# A nanobody against a cupin domain protein

The target, a cupin type-2 domain-containing protein from Pseudomonadota: MSTLNNIFLASLLAMLSTTALAHSPAGEEKLTSLVDATLPAQVWVNAKALHVQFAPGASAAPHTHPGPVFVVVVAGKVESSLDGGKVESYSVGDAWYEAPGQEHRVARNASQTEPAAVVAWLLSDGKTPLVKPLGVPAAR

The starting binder, a nanobody (VHH): QLQLVESGGGLVQAGGSMRLSCAASGSVSNSAMGWHRQAPGKQRELVAAISDDGTYEDDSVKGRFTISRDNTKNTVYLQMNSLKVEDTAVYYCARFNKYSMLIWYWGQGTQVTVSS

The two are predicted to dock like this:
């Protein structure tokens, strides 16, 4: 009694495992990580994207969001601070994350003369209001 | 041009009541309006806000101040009851984005003075 030998199968699989990653026609893509966040274990059934334009010198009043928020700067420069932390400056292509309920105490245009803009993605449960105002002072 | 016109401020004794009004020159739909106050030597702080999504009153004034609106007049009201000396401030009406809280317009401000 003879049984077929499976040596050929193992050799074929080894050759397939050497496939290189595809590249764009213009060369290697440059990847920069902007945000890497672990979301709370919860069901997020709604997403709303906002294009927010800041006139020169404009600011937002302090607030929170009930769900995760992802923000990217698309024009000018914006200053932002969460939970009374350090005010950080963000330029075009920079991004930040706001955890559910995190206090967004500073959100303003960094310039008195030039406009700025962000795109913000607000995730939610689809029934909680997307923003809760705070009565704390805007700037520190 | 859009404008916010405040009225109703003045002098009142502690424990008294006052109503502030803020008339907007354009539709208030899909935006928020509210009142900020600035006490002497302090920064401007949000006191109350209203939008299609509901109302907010700050914890320091909850139960004493009530915000409301009349959409037929594009007017927002702040009813202030049980006034305290620490409520003395300039009160500013503001119009802002209800999702980002970005302030679009400020009113001129109205003085509220609460005497003991």
């Amino acid at each position: 009694m003879s049984t077929l030998n499976n040596i050929f199968l193992a050799s074929l699989l080894a050759m397939l495992s050497t496939t290189a990653l595809a590249h764009s026609p213009a060369g290697e893509e440059k990847l920069t990580s902007l945000v890497d966040a672990t979301l709370p274990a919860q069901v997020w059934v709604n997403a709303k994207a906002l294009h927010v334009q800041f006139a020169p010198g404009a600011s937002a009043a302090p607030h929170t969001h009930p769900g995760p928020v992802f923000v990217v700067v698309v024009a000018g420069k914006v200053e932002s601070s969460l939970d009374g932390g350090k005010v950080e400056s963000y330029s075009v292509g920079d991004a930040w994350y706001e955890a559910p309920g995190q206090e967004h105490r500073v959100a303003r245009n960094a310039s008195q003369t030039e406009p700025a803009a962000v795109v913000a993605w607000l995730l939610s449960d689809g029934k909680t209001p997307l923003v809760k105002p705070l009565g704390v002072p805007a700037a520190r | 041009q859009l404008q916010l016109v405040e009225s109703g401020g003045g002098l009142v004794q502690a424990g008294g009541s006052m109503r502030l009004s803020c008339a907007a020159s354009g539709s208030v739909s899909n935006s928020a309006m509210g009142w900020h106050r600035q006490a002497p030597g302090k920064q401007r702080e949000l006191v109350a806000a209203i939008s299609d999504d509901g109302t907010y009153e700050d914890d320091s004034v909850k139960g004493r101040f009530t915000i409301s609106r009349d959409n037929t007049k594009n007017t927002v009201y702040l009813q202030m009851n049980s006034l305290k000396v620490e409520d003395t401030a300039v009160y500013y009406c503001a119009r802002f984005n209800k999702y980002s809280m970005l302030i679009w317009y400020w009113g001129q401000g109205t003085q509220v003075t609460v005497s003991s």

Both chains are numbered sequentially, without an antibody numbering scheme. All structures and changes in binding described here come from calculation, and none has been measured.

The site combines target strands bearing K48, L50, V52 and F54 with two loop segments, roughly A58 to H65 and P129 to V136. The binder's CDR3 makes most of the starting contacts. Its Y99 rests on target K48, L50 and L130, and its S100 on V52. Binder M101 lies among target A61, H63, V131 and P133, while L102 covers V52, F54 and A58 to A60. Main-chain hydrogen bonds join binder M101 to target A61 and binder I103 to target S59. From CDR2, Y56 leans on target P133.

## 1. Y56F + D58N + S100T + M101F

Y56F + D58N + S100T + M101F leaves predicted binding about the same. Binder F56 and N58 both meet target G135, the latter hydrogen bonding to its backbone. T100 trades target V52 for a main-chain hydrogen bond to H63, and F101 keeps the methionine's partners while adding K132. The extra contacts bring no net gain, and the starting design remains the running best.

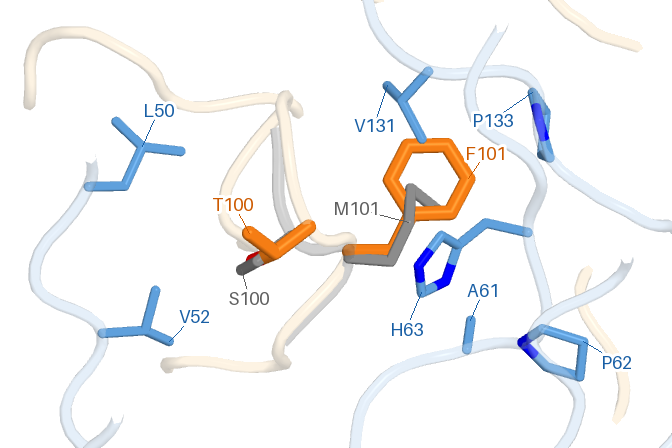
M101F and S100T, with old side chains gray, new ones orange, and target residues including V52, H63 and P133 blue. Only one of the repeated predictions is pictured each time, with dashes for its possible hydrogen bonds; the text goes by what most predictions agree on, which may be fewer bonds.

## 2. Y56L

Y56L is predicted to diminish binding greatly. The tyrosine lies against target P133, whereas the leucine variant cannot be placed reliably. Aromatic rings often stack well on proline, so a branched aliphatic side chain may lack the flat face needed here.

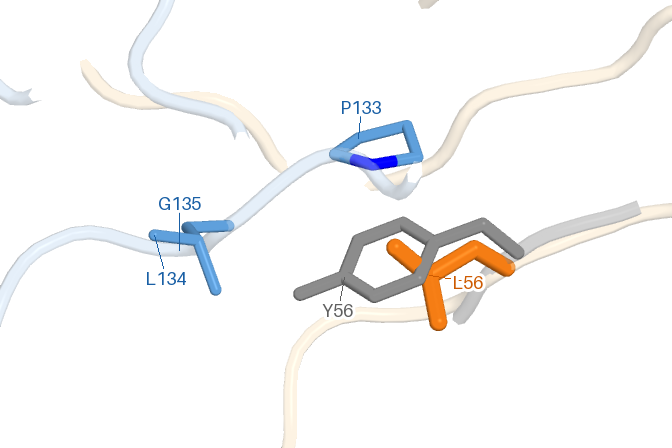
Y56L beside target P133, L134 and G135.

## 3. D58N + Y99R + M101L + I103W

The calculation disfavors D58N + Y99R + M101L + I103W. Three CDR3 contact residues change, including both that hydrogen bond to the backbone of target S59 and A61. No dependable structure emerges, and the loss cannot be assigned to one mutation.

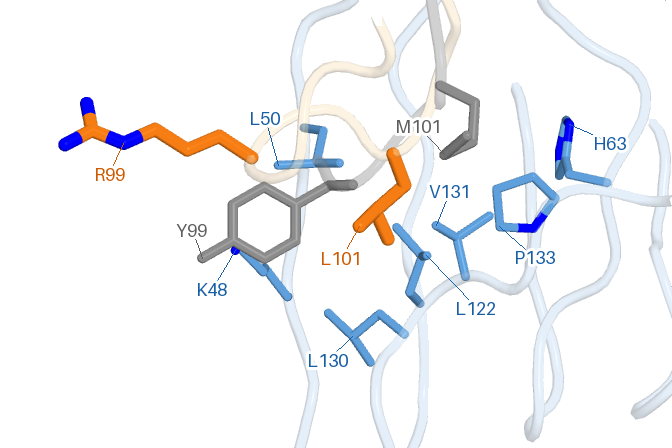
M101L and Y99R with target K48, L50, H63 and P133.

## 4. M101W

M101W gives a poorer predicted binder. The flexible methionine fits between target A61, H63, V131 and P133. A rigid indole may be too large for that space, although the variant's placement is too uncertain to show a clash.

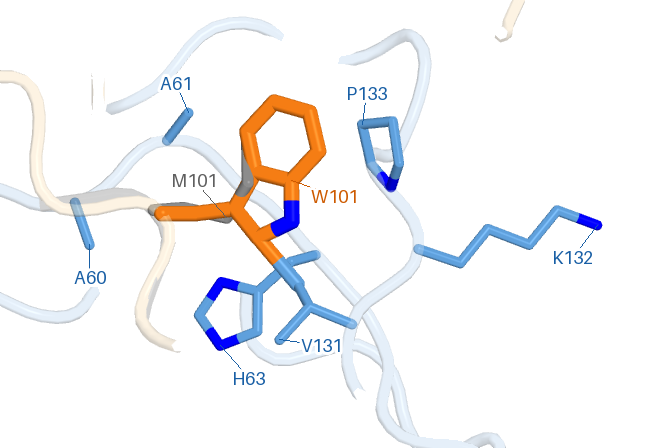
M101W among target A61, H63, V131 and P133.

## 5. Y56F + Y99H + S100F + I103L

Y56F + Y99H + S100F + I103L is strongly disfavored by the calculation, and its contacts are unresolved. Histidine offers target L50 and L130 a smaller, more polar ring, while phenylalanine replaces a small serine beside target V52. Either could contribute, but neither is tested alone.

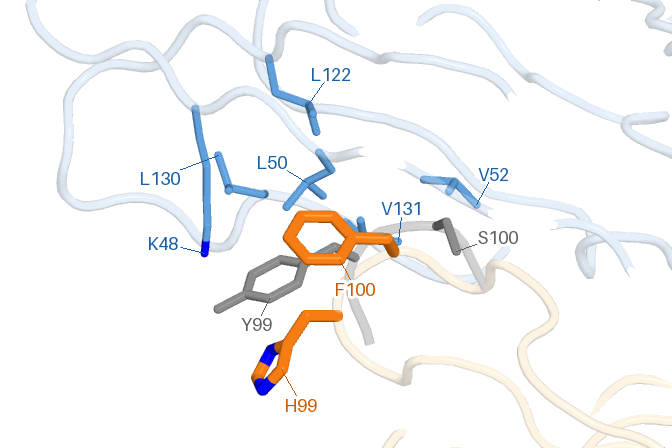
S100F and Y99H near target K48, L50, V52 and L130.

## 6. Y99R

On its own, Y99R makes a much poorer predicted binder, with no well-defined docking geometry. Tyrosine's ring suits the nonpolar target residues L50 and L130. Arginine probably covers them less well, and it would bring a positive charge close to target K48.

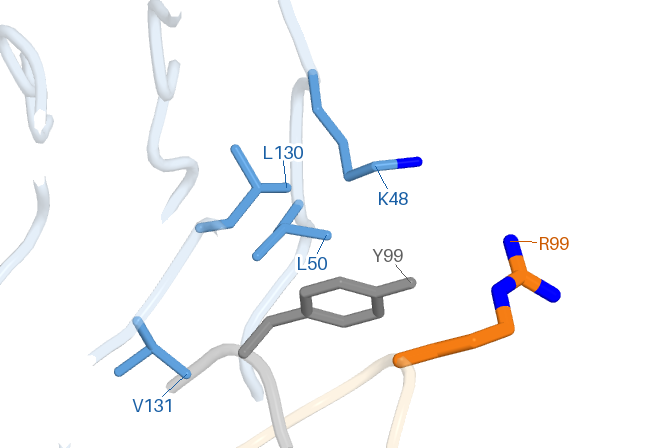
Y99R laid onto the earlier design's pose, with target K48, L50 and L130.

## 7. Y99E + S100T + M101V + I103S

Y99E + S100T + M101V + I103S is predicted to diminish binding sharply. Glutamate could in principle pair with target K48, but the variant sheds hydrophobic surface at binder positions 99, 101 and 103. That is a plausible cause, though there is no trustworthy model to confirm it.

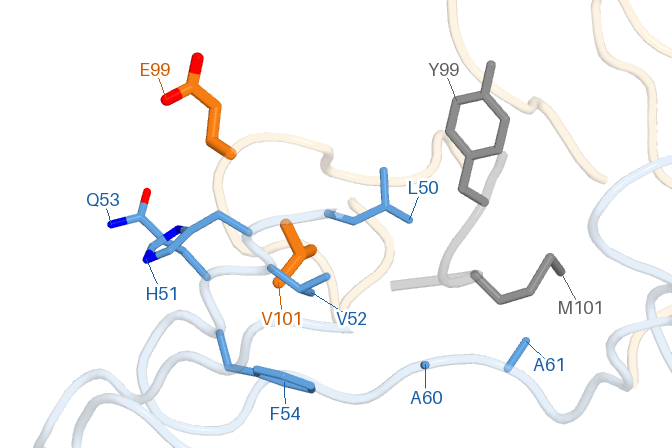
M101V and Y99E superimposed on the earlier design's pose, with target L50, V52 and A61.

## 8. S100T + L102M

With S100T + L102M, the nanobody is a poorer predicted binder, and its position becomes uncertain. The branched leucine sits between target V52, F54 and the A58 to A60 segment. A longer, more flexible methionine may fit that patch less neatly.

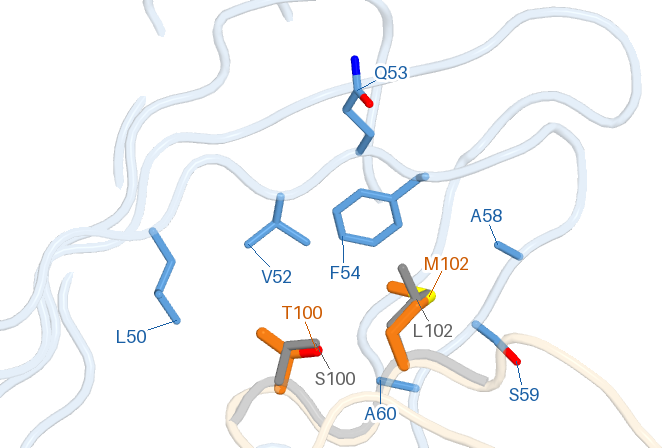
L102M and S100T beside target V52, F54 and A60.

## 9. D58L + K98I + S100Y + M101Y

D58L + K98I + S100Y + M101Y is disfavored by the calculation. Binder D58 and K98 only graze the target, while S100 and M101 lie within the interface. Two adjacent tyrosines might crowd it, but the new contacts cannot be established.

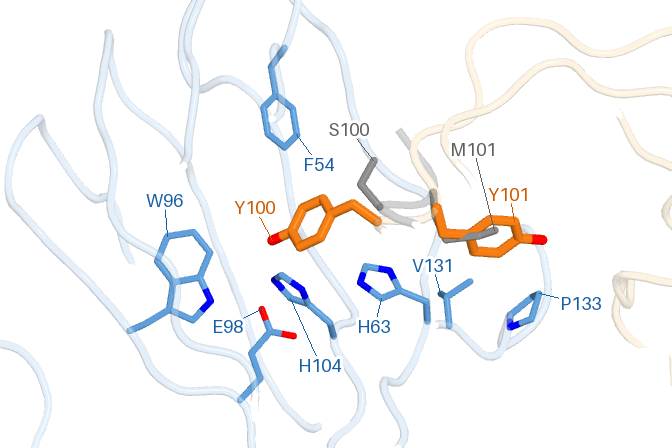
S100Y and M101Y with target F54, H63, V131 and P133.

## 10. S100T

S100T alone is predicted to boost binding, and it becomes the running best. Binder residue 100 gives up its contact with target V52, and its backbone hydrogen bonds to target H63. Threonine's branched side chain may help by restricting the loop's shape. This result also points to L102M as the liability in variant 8.

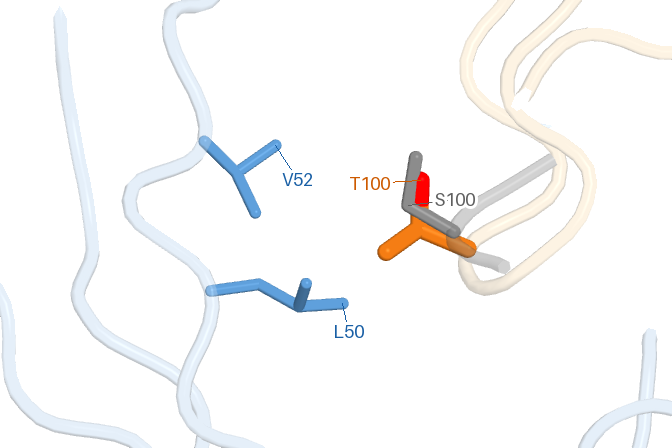
S100T near target L50 and V52.

## 11. Y56F + K98N + Y99N + L102Y

Adding Y56F + K98N + Y99N + L102Y yields a far poorer predicted binder, with no settled orientation. Y99N removes the ring that covers target L50 and L130, and L102Y adds bulk beside target F54. Both are reasonable suspects, given the earlier variants at these positions.

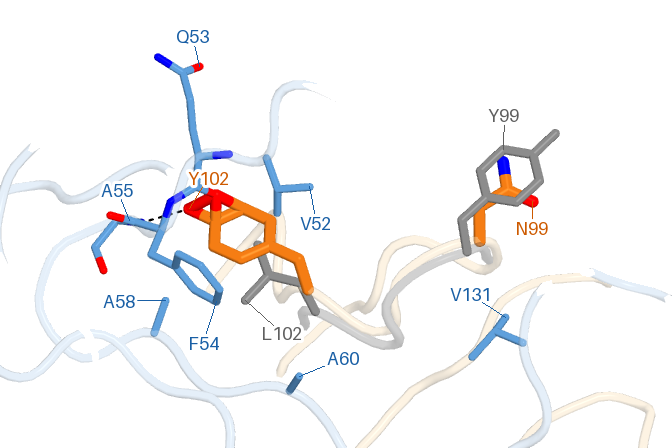
L102Y and Y99N with target V52, F54, A60 and V131.

## 12. D53E + Y56F

The calculation favors D53E + Y56F, and both mutations join S100T in the running best. The longer E53 settles against target P129, which aspartate only brushes. F56 keeps a ring on target P133 and adds L134, suggesting that the hydroxyl is dispensable. Elsewhere, binder D58 gains a hydrogen bond to the target V136 backbone, and binder L46 leaves P133. The two mutations' contributions cannot be separated.

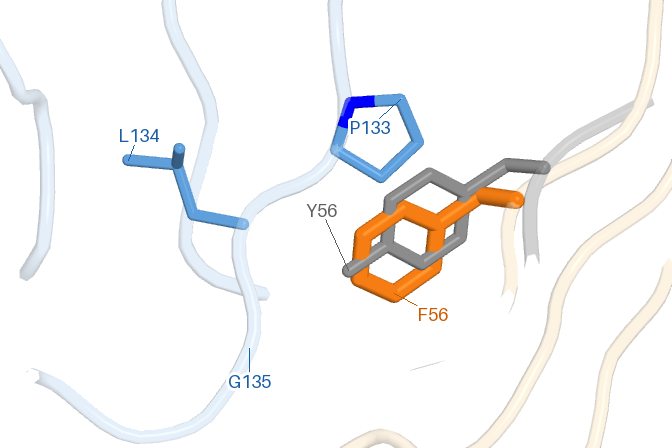
Y56F against target P133, L134 and G135.

## 13. A32G + G54E + L102V + W104D

A32G + G54E + L102V + W104D is a better predicted binder, and all four mutations are carried forward. E54 reaches target P129, where glycine makes no lasting contact. V102 loses the leucine's contacts with target A58 to A60 but keeps F54 and adds V52, which binder T100 also touches. Binder positions 32 and 104 have no steady partner before or after, so contacts do not explain any part they play.

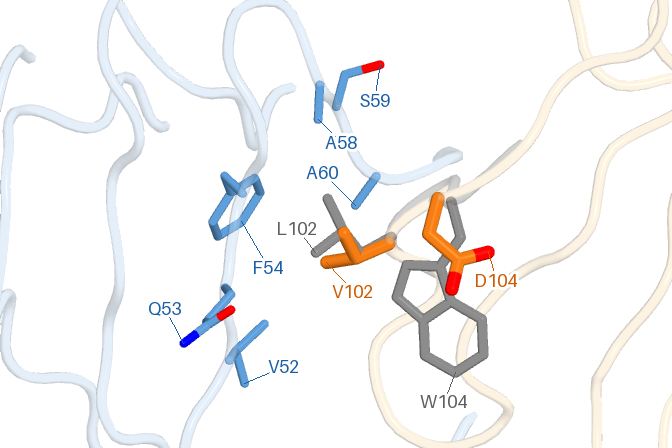
L102V and W104D with target V52, F54 and A58 to A60.

## 14. F56P + K98S

F56P + K98S is predicted to diminish binding substantially. Proline loses the phenylalanine's hold on target P133 to G135, while S98, like the lysine, merely skims target V131. The nanobody shifts, gaining contacts through its L46 and A49, but its D58 no longer bonds to target V136 and its Y99 leaves K48. Loss of the aromatic ring is the likelier cause, in keeping with Y56L.

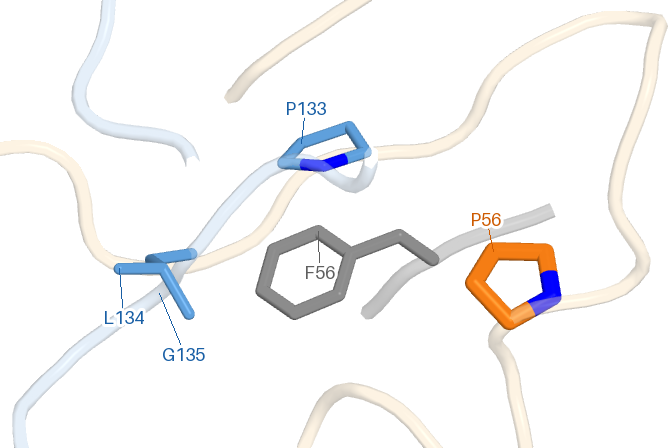
F56P beside target P133, L134 and G135.

## 15. D58Y + Y99R + V102I + I103V

The calculation strongly disfavors D58Y + Y99R + V102I + I103V. In a shifted complex, binder Y58 bonds to the backbone of target L134 instead of V136, I102 adds target A60, and V103 keeps the main-chain bond to S59. Binder E45 leaves target V136, and R99 only grazes target L50 and V131. Variant 6 suggests that this arginine accounts for much of the loss.

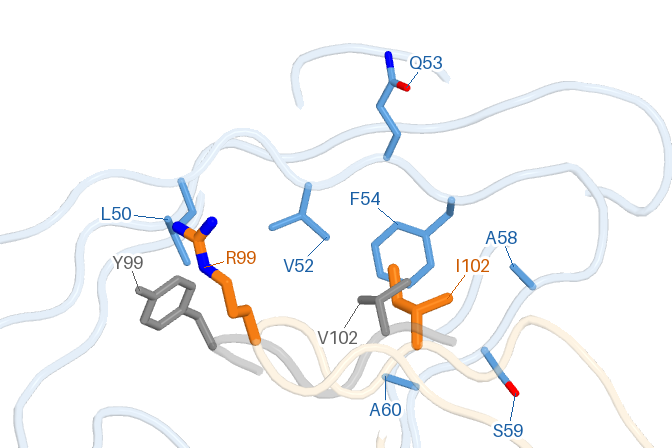
V102I and Y99R with target L50, V52, F54 and A60.

## 16. D58N + T100Y + M101F + V102E

D58N + T100Y + M101F + V102E produces a much poorer predicted binder that cannot be positioned with confidence. Glutamate would put a charge on the nonpolar target pair V52 and F54, and tyrosine may be too bulky at binder position 100. Neither explanation is tested separately.

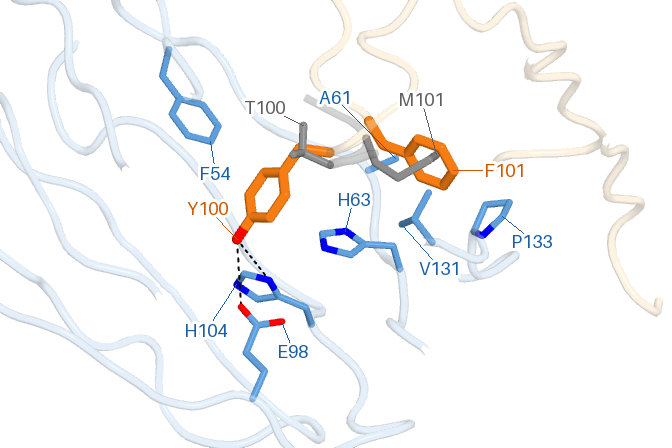
M101F and T100Y near target F54, H63, V131 and P133.

## The final design

The best design overall is variant 13: QLQLVESGGGLVQAGGSMRLSCAASGSVSNSGMGWHRQAPGKQRELVAAISDEETFEDDSVKGRFTISRDNTKNTVYLQMNSLKVEDTAVYYCARFNKYTMVIDYWGQGTQVTVSS

It carries A32G + D53E + G54E + Y56F + S100T + L102V + W104D and is a far better predicted binder than the start. Confidence in its modelled interface is moderate.

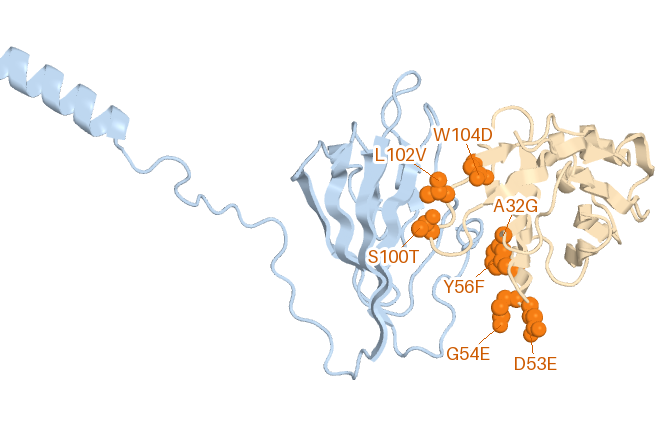
The final complex, with the target pale blue, the binder pale orange, and side chains that differ from the start as orange spheres.

## What the target asks of a binder

The predictions favor a largely hydrophobic CDR3, held to target A61 and S59 by main-chain hydrogen bonds from M101 and I103. They prefer tyrosine at binder position 99 over target K48, L50 and L130, a small threonine at 100, a flexible methionine at 101, and a compact, branched residue such as valine at 102 against target V52 and F54. Of the retained mutations, only S100T is shown to help alone.

In CDR2, the predictions favor an aromatic ring at 56 on target P133. The best design flanks it with E54 on target P129 and D58 bonded to the V136 backbone, though their individual value is untested.

The clearest things to avoid are losing the aromatic ring at 56, arginine at 99 and tryptophan at 101. Evidence from combined mutations also argues against other replacements of Y99, large rings at 100, and methionine, tyrosine or glutamate at 102.